# Shaping a nanobody to a DUF6892 surface

The target, a DUF6892 domain-containing protein from Polyangium, offers a patch of helices and loops where charged, polar and greasy side chains lie close together. Covering the greasy ones sheds water favorably, but covering the others is costly unless they find new partners. Which side chains let a nanobody strike that balance? All structures and outcomes here are computed, so real binding may differ.

The target sequence: MTTKKAAPKKAADKDESRIVFPDPGLHIAVLGALMEAEAVNQERVEAKLEGIEGDDDTVRLQAAMARLQSIKLDRKKVARLERLDFDGGNEIYMMMEHGAGIYTGGEDDAYSLRSLAGIGALEALETLDLDGHGFFDELRDLRPLEGLAKLTDLTLTGDWTHAASLETLPKLANLDVRLGSVDDPAVLDRLAARGVEVLR

The starting nanobody: QVQLQESGGGLVQAGGSLRLSCAASGSIFSDNIRTWYRQAPGKQREWVATMPFEEGESYASSVEGRFTLSRDNAKNTVYLQMNSLKPEDTAVYYCNLWQLLTFYWGQGTQVTVSS

Numbering is sequential along each chain, not by an antibody scheme. Each design is compared with the incumbent, the best so far. At first that is the starting nanobody, which has no reliable modelled position on the target.

## Across CDR2 and CDR3

What happens when P52K puts a flexible, charged lysine in place of a rigid CDR2 proline? The design ranks lower. Neither version docks convincingly, so contacts cannot tell us why.

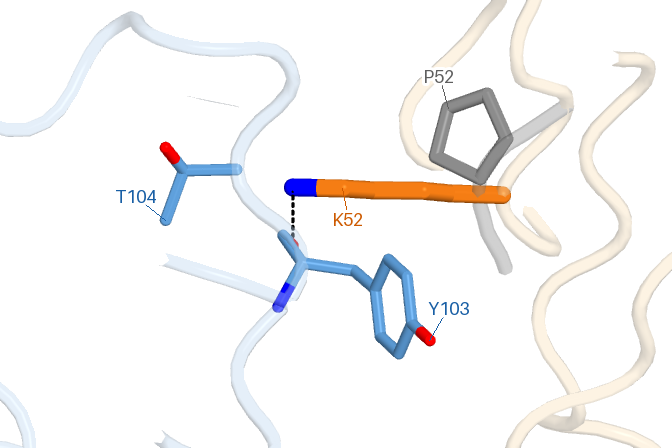
P52K near target Y103 and T104, with the old binder laid onto the new pose, the old side chain gray, the new one orange and target residues blue. Only one of the repeated predictions is pictured each time, with dashes for its possible hydrogen bonds; the description keeps to bonds found in a majority of the models.

How does G56V, further along CDR2, fare? Predicted affinity falls, and the placement stays uncertain. Glycine allows backbone shapes that branched valine resists, which may matter here.

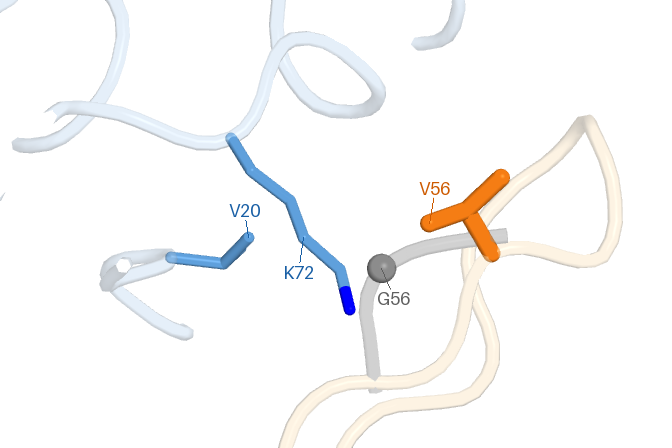
G56V with target V20 and K72.

And if L101S makes a CDR3 leucine small and polar? It is predicted to bind worse. There is no dependable interface to inspect, though the loop does give up greasy surface that it could bury.

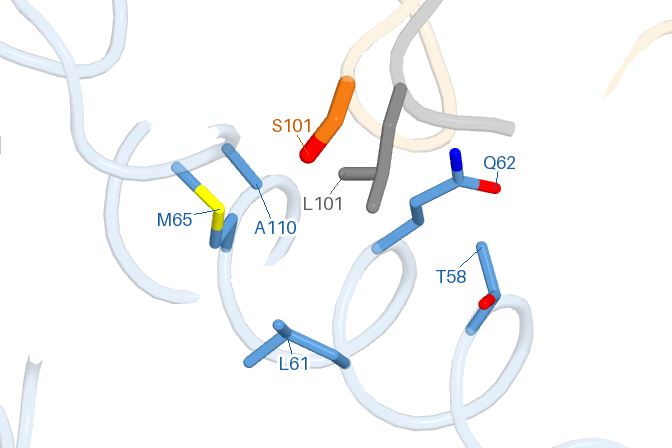
L101S with target T58, L61, Q62, M65 and A110.

Does the opposite kind of change, Q99I in CDR3, behave differently? This design also ranks lower. Isoleucine trades a polar amide for hydrocarbon, but with the docking unsettled, the cause is unclear.

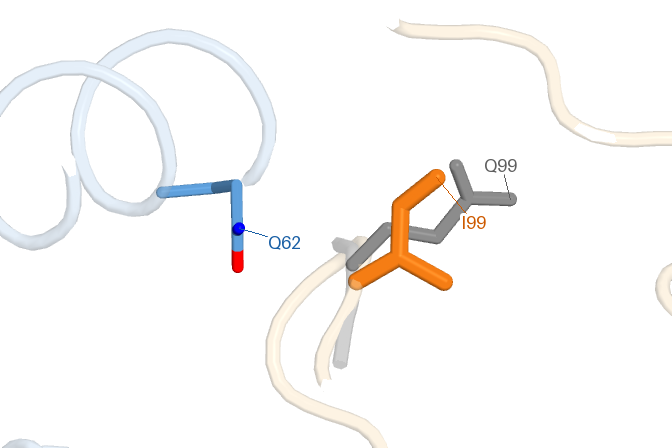
Q99I with target Q62.

What of F103V, which removes an aromatic ring from CDR3? Predicted affinity drops. The smaller side chain may offer too little surface, although neither model is firm enough to show it.

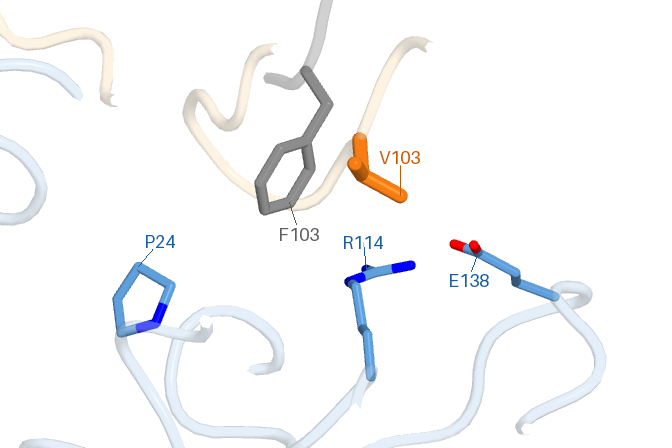
F103V with target P24, R114 and E138.

Back in CDR2, how does G56L compare with glycine? It ranks lower, still without a settled position. Leucine branches further from the backbone than valine does, so early branching is probably not the whole problem.

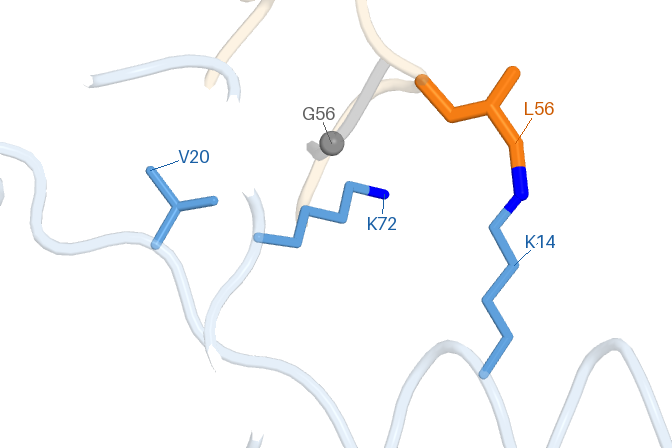
G56L with target K14, V20 and K72.

## Where CDR1 and CDR2 face the target

What follows when D31M replaces a CDR1 acid with methionine? The design is predicted to bind better and becomes the incumbent. A credible complex now appears: M31 lies against target A63 and R67, and its backbone hydrogen-bonds to target Q62. A flexible, nonpolar chain plausibly suits the alanine and the arginine's hydrocarbon stem, without the cost of stripping water from aspartate.

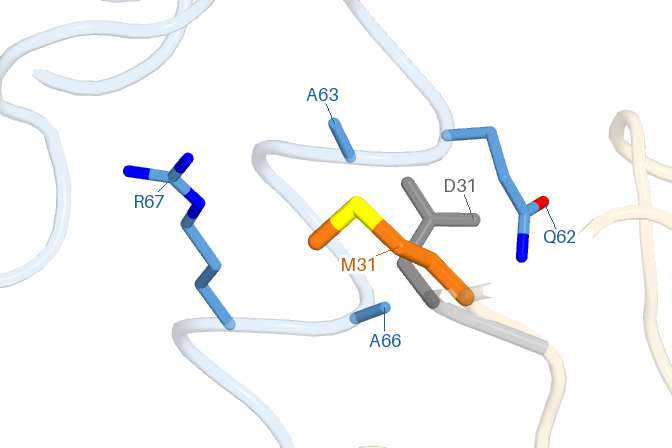
D31M with target Q62, A63, A66 and R67.

With M31 in place, what does E55G do in CDR2? Predicted affinity rises sharply, and this change is kept too. The glutamate only grazed target S70, and glycine only grazes S70 and K72, so the benefit probably lies elsewhere. Binder F53 now settles against target A66 and R67, and framework R45 reaches target L139, while binder I33 leaves A66. Glycine may let the loop bend so that F53 sits better.

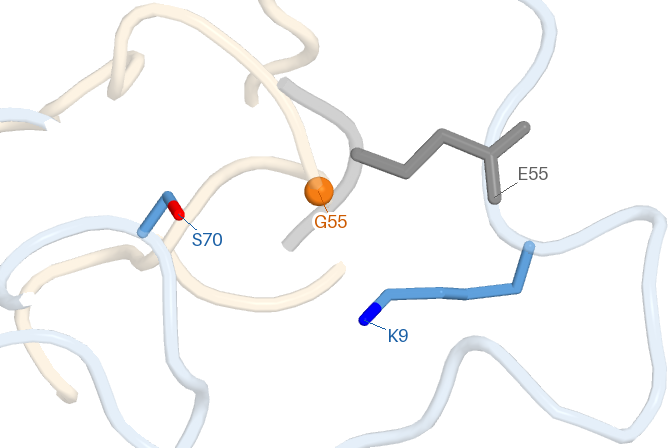
E55G with target K9 and S70.

Next door, how much difference does the single methyl group of G56A make? The design ranks far lower. G56 only brushed target V20 and K72, yet with alanine the model can no longer place the binder reliably. Alanine, valine and leucine all lose here, suggesting a need for glycine's backbone freedom or its lack of bulk.

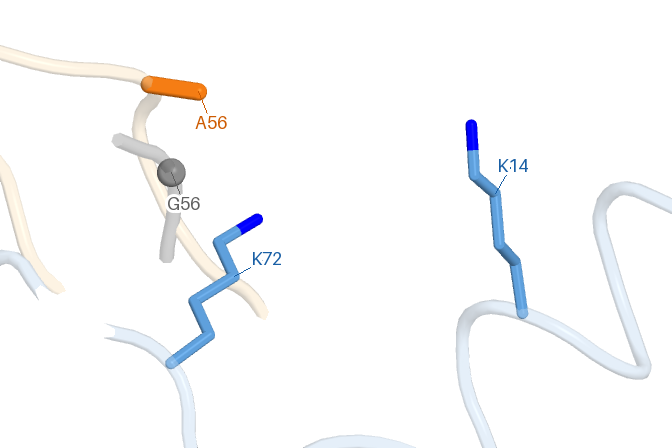
G56A with target K14 and K72.

What about a short acid at position 55, through G55D? It is predicted to bind much worse. Aspartate keeps only a faint touch on target S70. Binder F53 loses target A66 and R67, binder P52 loses target V20, and binder I33 returns to A66. This largely undoes the earlier rearrangement, supporting the idea that glycine helps its neighbors fit.

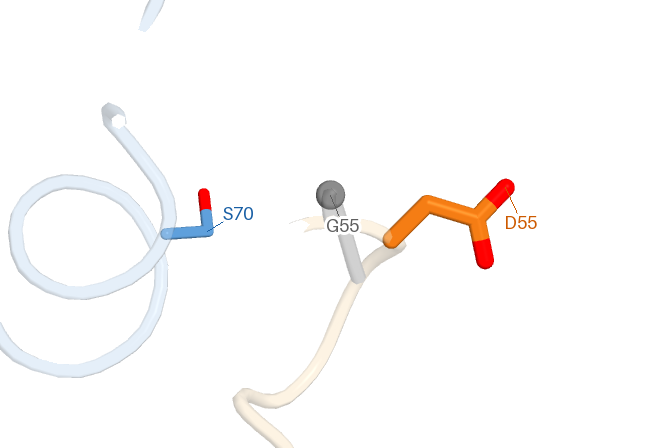
G55D with target S70.

How does E54F, trading the adjacent acid for a ring, turn out? Predicted affinity falls steeply. E54 formed a salt bridge with target K48, which phenylalanine cannot make, and the docking becomes uncertain. Unlike the acid at 55, this one has a charged partner, probably the reason it is worth keeping.

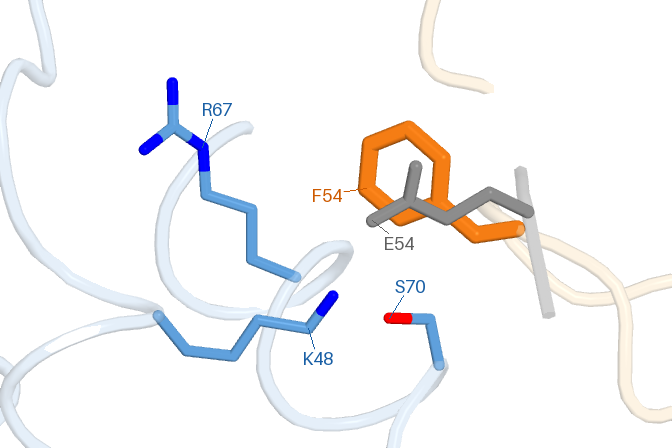
E54F with target K48, R67 and S70, the variant laid onto the earlier design's pose.

## The CDR3 face

What if L101E brings a charge into CDR3? The design ranks far lower and loses its defined placement. L101 nestled among target T58, L61, Q62 and A110, with its backbone hydrogen-bonded to Q62. None of these offers a positive charge to glutamate. Together with the serine result, this suggests that the position needs a hydrophobic side chain.

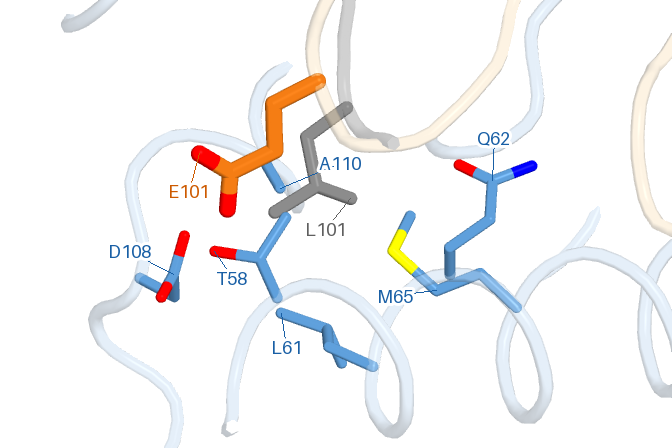
L101E with target T58, L61, Q62, M65, D108 and A110, the variant laid onto the earlier design's pose.

Does the hydroxyl added by F103Y matter? The ranking is essentially level, so the incumbent stays. Phenylalanine rested on target P24 and R114, while tyrosine keeps only R114. Since valine did worse in the starting design, a broad ring beside the arginine may be what counts.

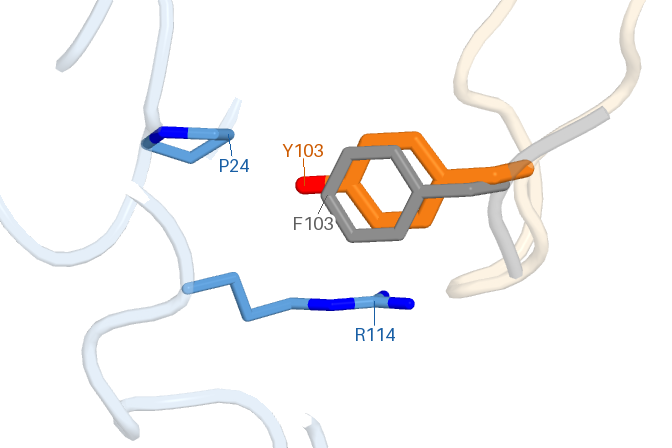
F103Y with target P24 and R114.

How does W98F, one aromatic for another, compare? It is predicted to bind far worse, with no trustworthy docking. W98 spanned target P24, Q62 and M65, and its backbone hydrogen-bonded to Q62. Phenylalanine's single ring may be too small to cover that spread.

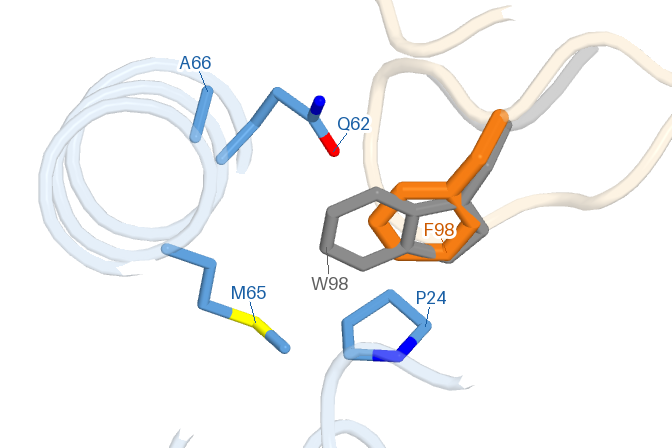
W98F with target P24, Q62, M65 and A66.

## CDR1 and the flank of CDR2

What does I33T do, swapping a branched hydrocarbon in CDR1 for a smaller, polar side chain? Predicted affinity climbs steeply, making this the incumbent. Isoleucine merely leaned on target Q69, whereas threonine keeps that contact and adds a hydrogen bond, likely giving the amide a partner it lacked.

The surroundings shift as well. Binder S58 meets target I19, and binder W98 gains target A66 but loses its backbone bond to Q62. Binder M31 and R45 part from target R67 and L139, respectively. The new hydrogen bond may therefore be only part of the explanation.

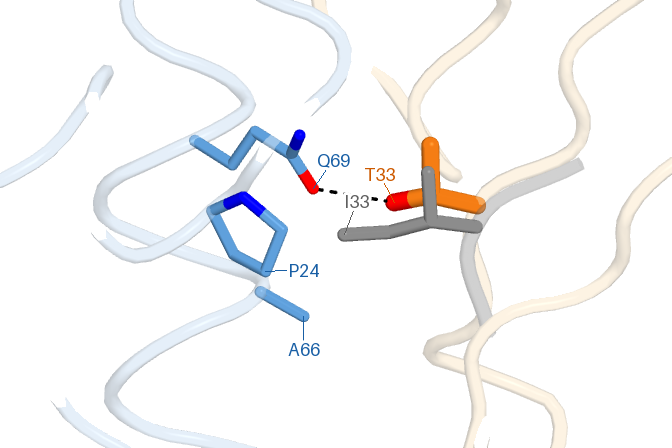
I33T with target P24, A66 and Q69.

What is the effect of S58G, removing a serine side chain from CDR2? Predicted affinity hardly moves, and the change is not kept. Serine lay against target I19 and V20 and hydrogen-bonded to the V20 backbone, while glycine only skims V20. Binder E57 also loses its backbone bond to target K72, but framework E64 escapes a like-charge encounter with target E16. The losses and the relief may roughly cancel.

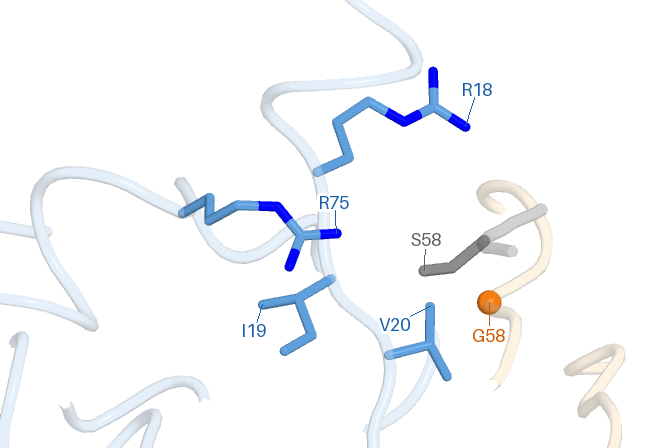
S58G with target R18, I19, V20 and R75.

## The whole interface

The best design carries D31M+I33T+E55G. It ranks far higher than the start, and its modelled interface is well defined.

Its sequence: QVQLQESGGGLVQAGGSLRLSCAASGSIFSMNTRTWYRQAPGKQREWVATMPFEGGESYASSVEGRFTLSRDNAKNTVYLQMNSLKPEDTAVYYCNLWQLLTFYWGQGTQVTVSS

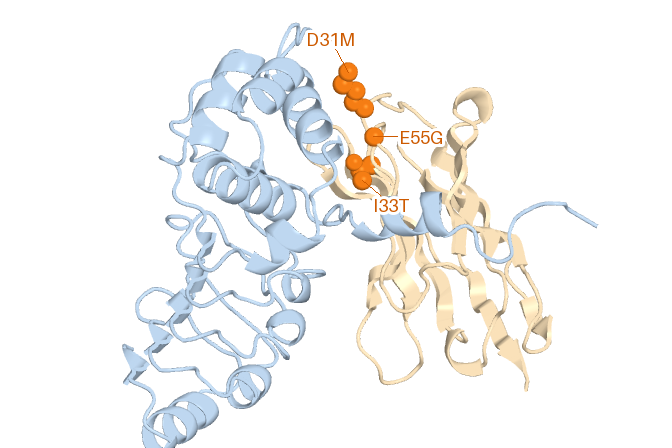
The final complex, with the target pale blue, the binder pale orange and side chains that differ from the start as orange spheres.

So what does this target want? The predictions favor nonpolar cover along the target helix around Q62: tryptophan at binder position 98, leucine at 101 and methionine at 31. Binder F29, F53 and L100 also line that helix, though they were never varied. Target Q62 takes hydrogen bonds from the binder's backbone at 31, 100 and 101. At binder position 103, either phenylalanine or tyrosine serves beside target R114.

Polar side chains are favored where they have a partner, with binder T33 meeting target Q69 and binder E54 meeting target K48. In CDR2, the models prefer proline to lysine at 52 and glycine at both 55 and 56, while 58 accepts serine or glycine. They argue against acids at 31, 55 and 101, added bulk at 56, isoleucine at 99, and smaller side chains at 98, 101 and 103.